# Fitting a Minibinder to an MmcQ/YjbR Family Protein

A surface that mixes nonpolar side chains with charged ones poses a chemical problem: a binder must shed water from the former without stranding the latter. Such a surface occurs on our target, an MmcQ/YjbR family DNA-binding protein from Polyangiaceae. All structures here are computed, so read every effect on binding as a prediction, not a measurement.

Target sequence: MQGPGGILERFRAICMSLPEATEVLAWGHPTFRVKDKIFAGIGGKNGVWSFGVKTTLEMQAGLVATDPRFTIAKYVGKHGWVDVRIDEQKDGPVDWNEVRALVVGSYKMIAPKALASRVED

Starting binder: MDEEEDREESNFGYYAKLIYLMIRKLEKNMPKYSPERIKRAIEILRMLIEKAEKSASSPRLRSWVKKVKKRYQSIIEYAAEEAKKRDRQ

Predicted complex (target, then binder):
Amino acid sequence: MQGPGGILERFRAICMSLPEATEVLAWGHPTFRVKDKIFAGIGGKNGVWSFGVKTTLEMQAGLVATDPRFTIAKYVGKHGWVDVRIDEQKDGPVDWNEVRALVVGSYKMIAPKALASRVED
Amino acid sequence: MDEEEDREESNFGYYAKLIYLMIRKLEKNMPKYSPERIKRAIEILRMLIEKAEKSASSPRLRSWVKKVKKRYQSIIEYAAEEAKKRDRQ
Repeated sequence: MQGPGGILERFRAICMSLPEATEVLAWGHPTFRVKDKIFAGIGGKNGVWSFGVKTTLEMQAGLVATDPRFTIAKYVGKHGWVDVRIDEQKDGPVDWNEVRALVVGSYKMIAPKALASRVED
Repeated sequence: MDEEEDREESNFGYYAKLIYLMIRKLEKNMPKYSPERIKRAIEILRMLIEKAEKSASSPRLRSWVKKVKKRYQSIIEYAAEEAKKRDRQ
């Protein structure tokens, strides 16, 4: 079920709204980059998605401790990355304001300061 | 401090909002969590709030931290009442 306004398209729109963001297909799924550094990625099918973003180690611990949708990313988790489940049947409607906050936070950690400063909180 | 630590301090505003959301999520999910998980989450939140308070350099950020701390106190009281209910059966 991948029409305009679906999960993937809405996630893509958030990522691509950020300065100099590019989309690159890697390992079979979209990754979003600034100056060729990944700040977000998304994969999934059949209405169940997972996206990855960078946080701090302390924030990662808090997110995982408070919300079962969050897990420590398998290979890059030691660098503060989390994976976030999107499953509307299990978790209800997606909170796109939360998704944006997570994506922008990751972007501001990865992007050069000049680009990061252009993004409103 | 290195560049990554500078970035984390510069972007603190986003962390205050996410900490607020964590408290709201814990409040929602607490009936489903074990006492051990609740205790761990509360301890982690306390540490995050302390870091947030140390990094709040503007009146706006300090106002946000005050809001977060008030909500945190409420969830501690809520968790204590839930523990009493579970003990009474």

The binder has three helices, of which the first two face the target. Each variant is compared with the parent sequence, the best design up to that point.

## Ser10Ala

Binder Ser10, in helix 1, has no lasting contact with the target. Against the parent sequence, the Ser10Ala variant ranks about equally for predicted binding. Alanine makes no contact either, suggesting that the hydroxyl is dispensable. Binder Tyr33 loses its backbone hydrogen bond to target Thr66 at no evident cost. The parent sequence stays.

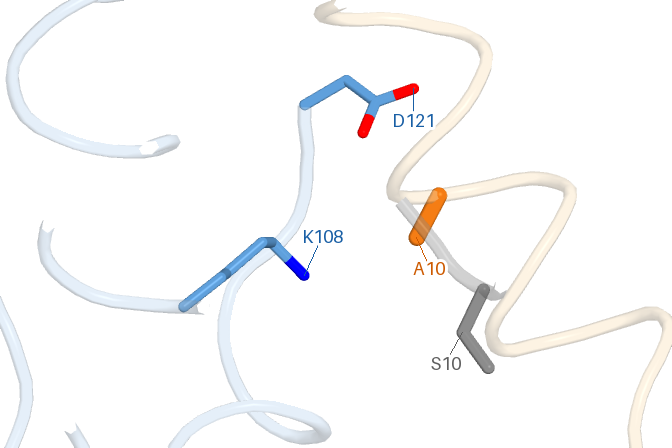
Ser10Ala near target Lys108 and Asp121, with the old binder overlaid on the new pose; old side chains are gray, new ones orange and target residues blue. Only one of the repeated predictions is pictured each time, with dashes for its possible hydrogen bonds; the text follows the consensus of the predictions, so the two can differ.

## Glu8Phe and Lys25Met

In helix 1, Glu8 touches target Thr56 and Lys25 touches target Asp67, each near a like charge (target Glu58 and Arg69, respectively). With both changes, predicted binding goes down. Phe8 finds no steady partner, while Met25 meets target Leu63, Thr66, Phe70 and Glu98. The binder shifts, gaining contacts with target Asp95 and Asp67, but its Arg7 loses hydrogen bonds to target Lys108 and Ala111. The losses may outweigh the gains, and neither change is kept.

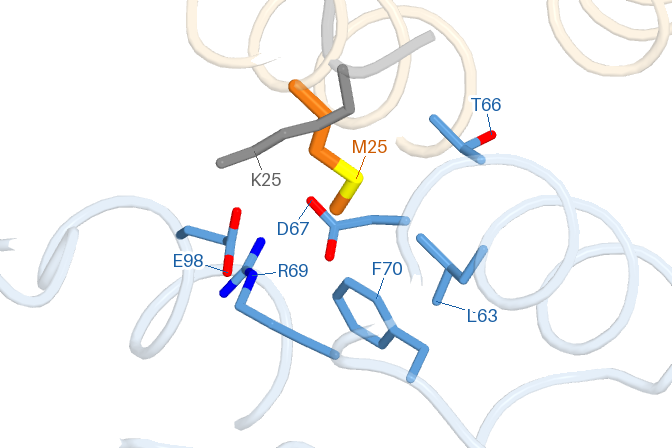
Lys25Met with target Leu63, Thr66, Asp67, Arg69, Phe70 and Glu98.

## Asn11Glu and Leu18Met

Along helix 1, Asn11 grazes target Lys108 and Met109, and Leu18 nestles against target Met59, Ala101 and Leu102. Upon Asn11Glu and Leu18Met, the complex is predicted to form far less readily. No reliable pose emerges. Either a charge beside Met109 or the loss of leucine's branched shape could be responsible, and both changes are dropped.

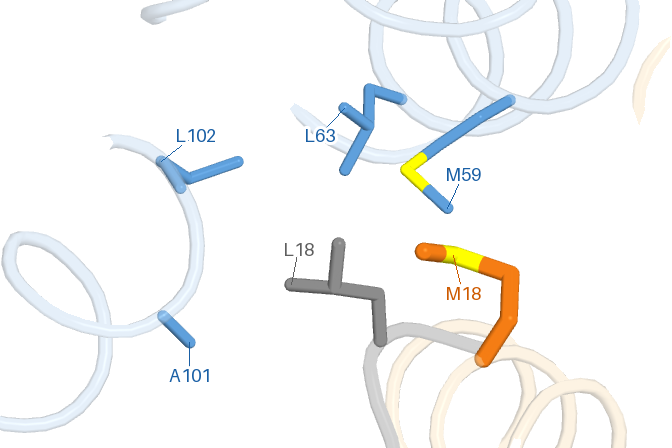
Leu18Met with target Met59, Leu63, Ala101 and Leu102.

## Arg37Phe and Ala41Arg

In helix 2, Arg37 hydrogen-bonds to the backbone of target Val64, and Ala41 rests against target Ala65. This variant ranks far below the parent sequence for predicted binding and is discarded. Its placement is uncertain. Phenylalanine cannot donate the hydrogen bond, and arginine may crowd the space alanine occupied, but the effects cannot be separated.

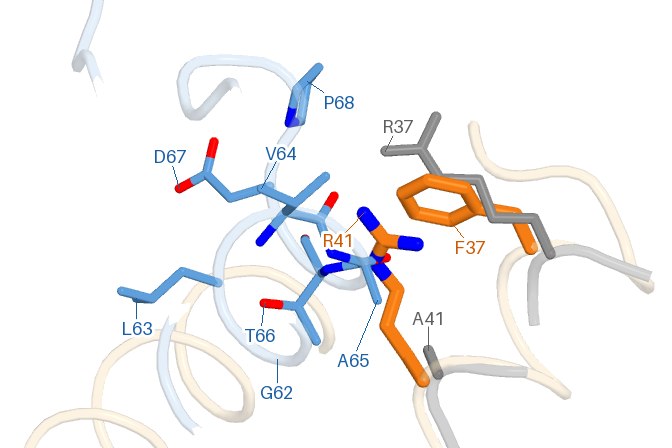
Arg37Phe and Ala41Arg overlaid on the parent's pose, beside target Val64, Ala65 and Thr66.

## Ser63Ala

Binder Ser63 lies in helix 3, with no steady target contact. Predicted binding falls sharply with Ser63Ala, so the serine stays. Alanine also misses the target. Elsewhere, binder Lys25 reaches target Thr66 and binder Arg7 loses its hydrogen bond to target Met109, small differences that hardly explain so large a drop.

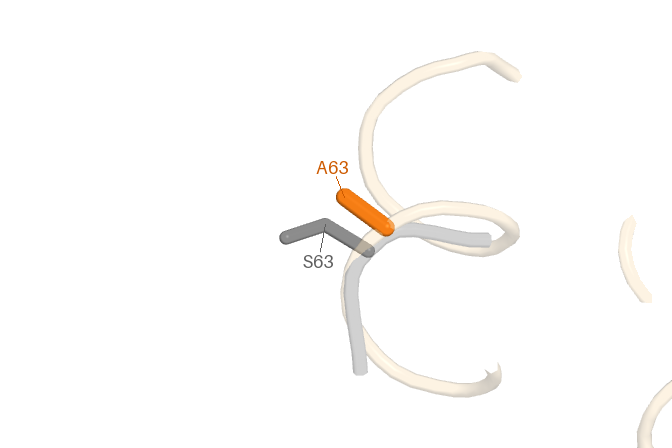
Ser63Ala, with no target residue near enough to draw.

## Glu8Lys and Met22Phe

Binder Glu8 lies against target Thr56, near Glu58. Farther along helix 1, Met22 fits among target Met59, Gly62, Leu63 and Thr66. After both changes, the modeled complex forms much less readily, and the variant is set aside. No dependable pose is found. Lysine should suit the nearby negative charge, so a rigid ring replacing flexible methionine is a plausible, though unproven, cause.

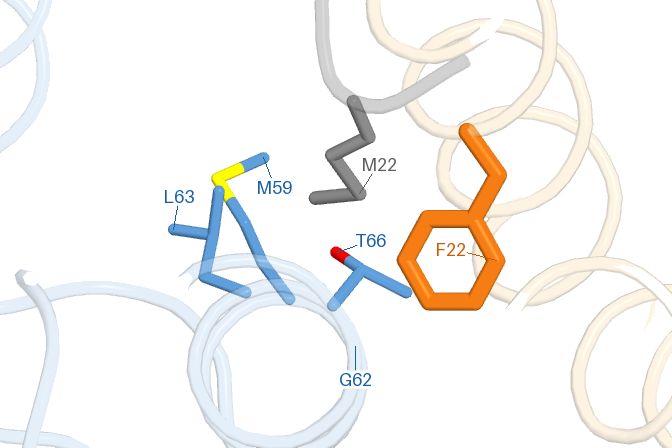
Met22Phe with target Met59, Gly62, Leu63 and Thr66.

## Ile19Gln and Arg37His

Ile19, in helix 1, touches target Met59, while binder Arg37 bonds to the backbone of target Val64. Compared with the parent sequence, this variant ranks about level for predicted binding. Gln19 still touches Met59, and His37 hydrogen-bonds to the backbone of target Ala65. Each replacement appears to do much the same job as its predecessor, and the parent sequence stands.

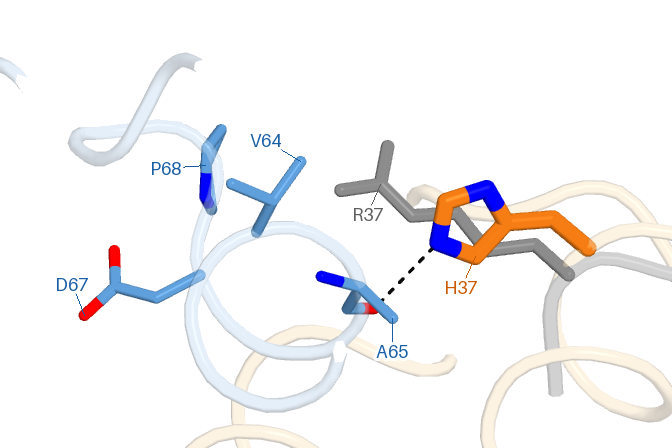
Arg37His with target Val64, Ala65, Asp67 and Pro68.

## Ile44Arg

Ile44, in helix 2, sits against target Ala61. With Ile44Arg, expected binding drops steeply, and no trustworthy pose remains. Alanine's methyl group offers a charge no compensation for lost water, so a long, cationic side chain probably fits poorly here. Isoleucine is retained.

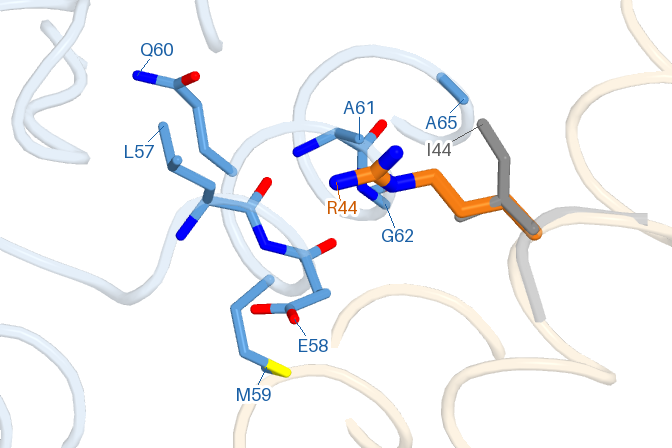
Ile44Arg overlaid on the parent's pose, near target Glu58, Ala61, Gly62 and Ala65.

## Arg7Lys

Arg7, early in helix 1, hydrogen-bonds to the backbone of target Lys108, Met109 and Ala111 and touches Lys113. Upon Arg7Lys, the complex is expected to form far less readily, and its geometry is unresolved. Positive charge alone is evidently insufficient. Lysine's compact amino group may be unable to reproduce the contacts of the broad, flat guanidinium, so arginine stays.

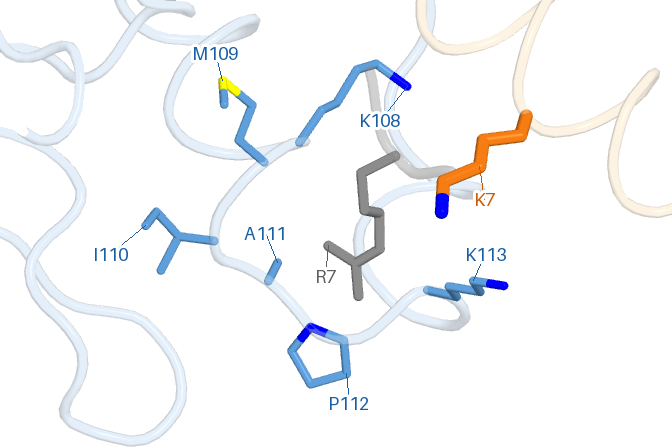
Arg7Lys overlaid on the parent's pose, beside target Lys108, Met109, Ala111 and Lys113.

## Ile19Val

Binder Ile19 has target Met59 as its partner. The Ile19Val variant ranks far lower than the parent sequence for predicted binding and is not kept. It has no well-defined pose. Since glutamine is tolerated here alongside Arg37His, reach may matter more than hydrophobicity: valine could be too short to meet Met59.

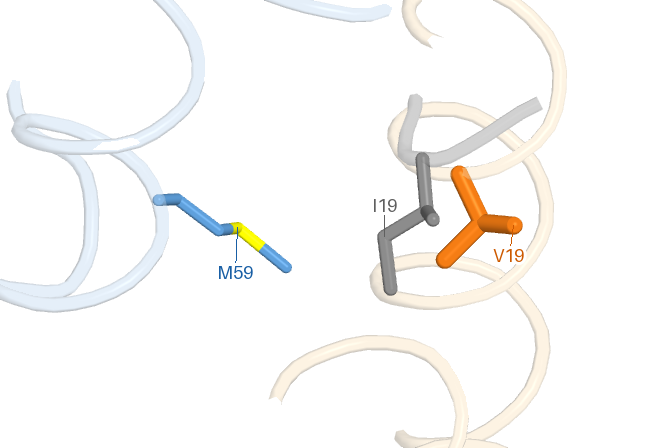
Ile19Val with target Met59.

## Tyr33Phe and Arg37His

Binder Tyr33, in a loop, touches target Thr66 and hydrogen-bonds to its backbone; binder Arg37 bonds to the backbone of target Val64. With this pair, computed binding declines greatly, no pose is convincing, and the parent sequence stays. The earlier tolerance of His37 casts suspicion on the missing tyrosine hydroxyl. Yet Ser10Ala loses the Thr66 bond harmlessly, so that bond alone is an inadequate explanation.

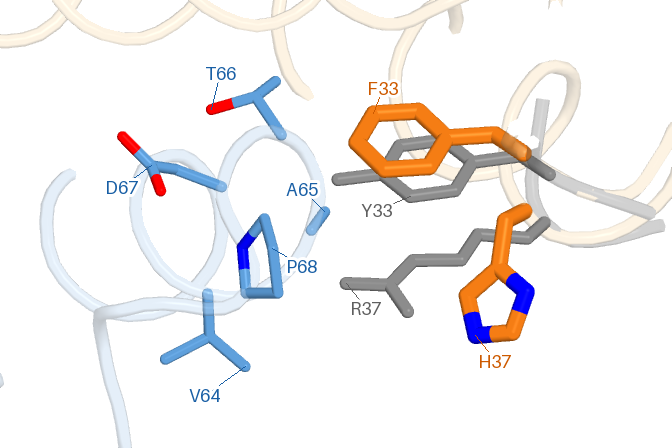
Tyr33Phe and Arg37His overlaid on the parent's pose, near target Val64, Ala65 and Thr66.

## Met22Phe and Ala83Leu

Binder Met22 contacts target Met59, Gly62, Leu63 and Thr66, whereas Ala83, in helix 3, has no steady target partner. Upon these changes, the predicted complex forms far less readily and cannot be placed reliably. Both are dropped. A second setback involving Phe22 strengthens the suspicion that the ring fits badly, although it is never tested alone.

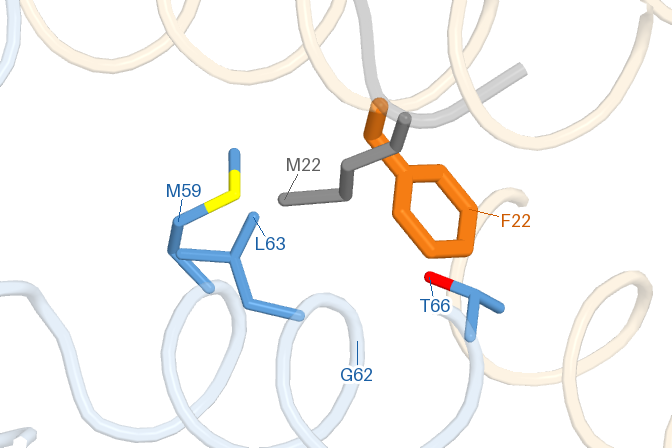
Met22Phe among target Met59, Gly62, Leu63 and Thr66.

## Arg7His and Lys25Gly

Binder Arg7 bonds to the target backbone at Lys108, Met109 and Ala111, and binder Lys25 touches target Asp67. Beside the parent sequence, this variant ranks far lower for predicted binding and is rejected. Its pose is undetermined. Histidine may lack the reach to replace arginine's contacts, while glycine removes a side chain and tends to destabilize helices; either could contribute.

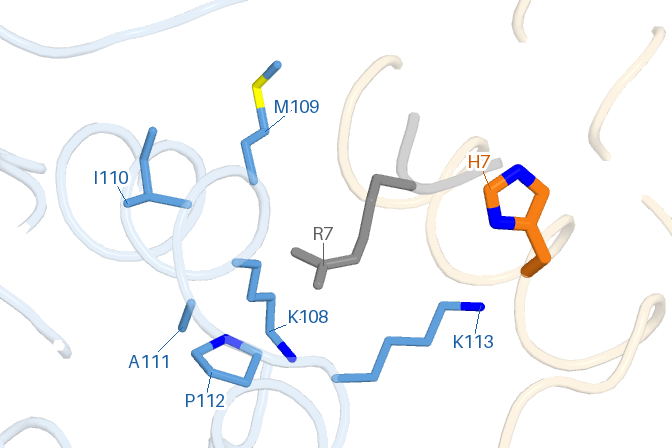
Arg7His overlaid on the parent's pose, beside target Lys108, Met109, Ala111 and Lys113.

## Asn11Met

Binder Asn11 only brushes target Lys108 and Met109. With Asn11Met, predicted binding goes up. Methionine settles against target Gly105, Lys108 and Met109, and its flexible, nonpolar chain probably fills space that asparagine leaves open. Binder Phe12 also gains contact with target Glu58, while binder Tyr33 leaves target Thr66. This variant becomes the parent sequence.

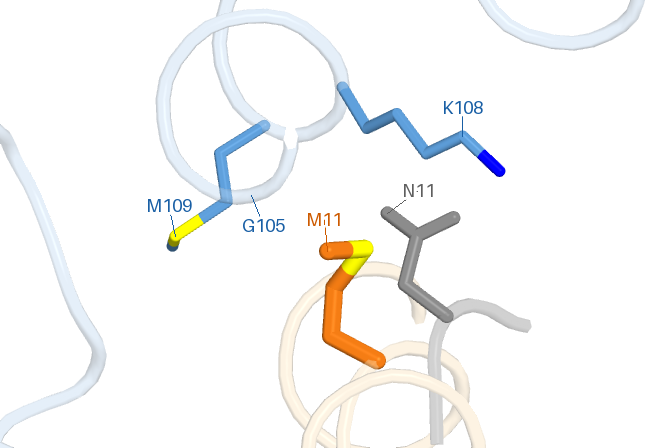
Asn11Met with target Gly105, Lys108 and Met109.

## Arg7Phe and Phe12Met

In the new parent, Arg7 keeps its backbone hydrogen bonds, and Phe12, also in helix 1, lies against target Thr56, Glu58 and Met59. Upon Arg7Phe and Phe12Met, the complex is predicted to form about as readily. Met12 has no steady contact, but Phe7 meets target Lys108, Lys113 and Ala116. Binder Glu4 gains a salt bridge to target Lys113, and binder Ser10 hydrogen-bonds to target Lys108 and Asp121. These gains may offset the losses, so arginine is not indispensable in this setting. Neither change is carried forward.

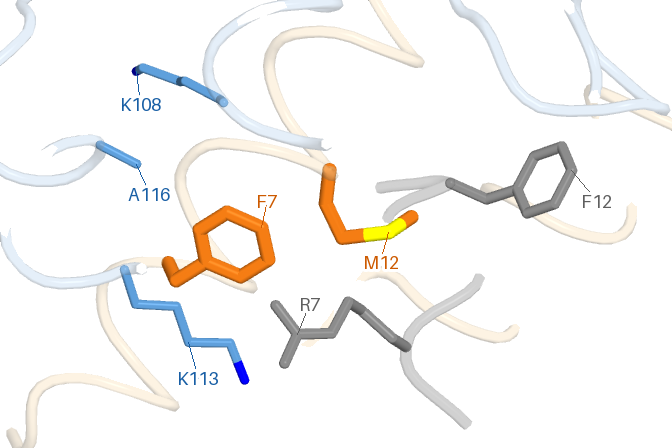
Arg7Phe and Phe12Met with target Lys108, Lys113 and Ala116, the old binder overlaid on the new pose.

## Leu45Ile and Glu81Ala

Leu45, in helix 2, skims target Thr66, and Glu81, in helix 3, makes no lasting target contact. Against the parent sequence, this variant ranks higher for predicted binding, and both changes are kept. Ile45 still only skims Thr66, and Ala81 has no partner. Binder Tyr15 gains target Thr55 and binder Arg37 bonds to the backbone of target Ala65, but binder Lys51 loses its salt bridge to target Glu58. The contacts offer no clear explanation, and neither change can be credited alone.

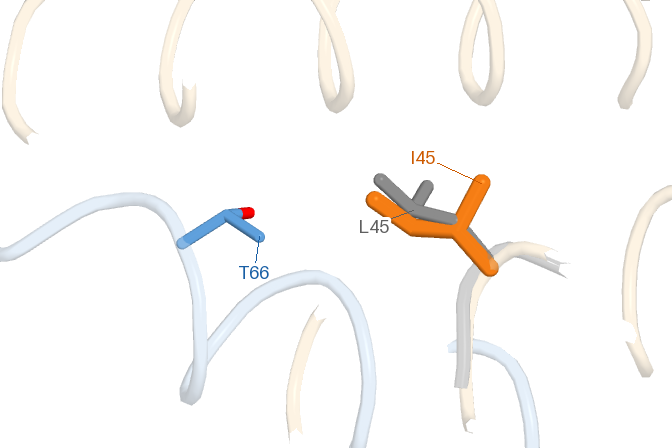
Leu45Ile with target Thr66.

## What the target asks of a binder

The best design carries Asn11Met, Leu45Ile and Glu81Ala. It ranks far above the start for predicted binding, and its interface is modeled with confidence.

Final binder: MDEEEDREESMFGYYAKLIYLMIRKLEKNMPKYSPERIKRAIEIIRMLIEKAEKSASSPRLRSWVKKVKKRYQSIIEYAAAEAKKRDRQ

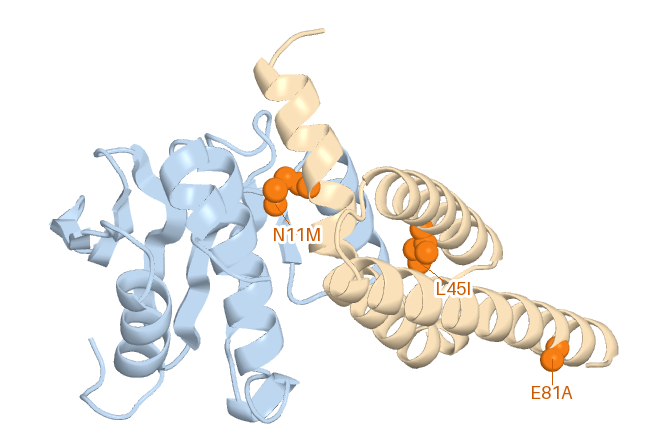
The final complex, with the target pale blue, the binder pale orange and side chains that differ from the start as orange spheres.

The predictions favor a largely nonpolar face on binder helix 1: methionine at 11 against target Gly105, Lys108 and Met109, leucine at 18 and methionine at 22 around target Met59, and a side chain at 19 long enough to reach that methionine. Binder Phe12, Tyr14 and Tyr15 add aromatic contacts, and Ile44 and Leu48 extend the face onto helix 2.

At the edges, they favor hydrogen bonds to the target backbone from arginine at binder position 7 and arginine or histidine at 37, although phenylalanine can serve at 7 in one context. They disfavor Lys7, Val19, Arg44 and, less certainly, Phe22. Even apparently mild changes need checking, as Ser63Ala shows.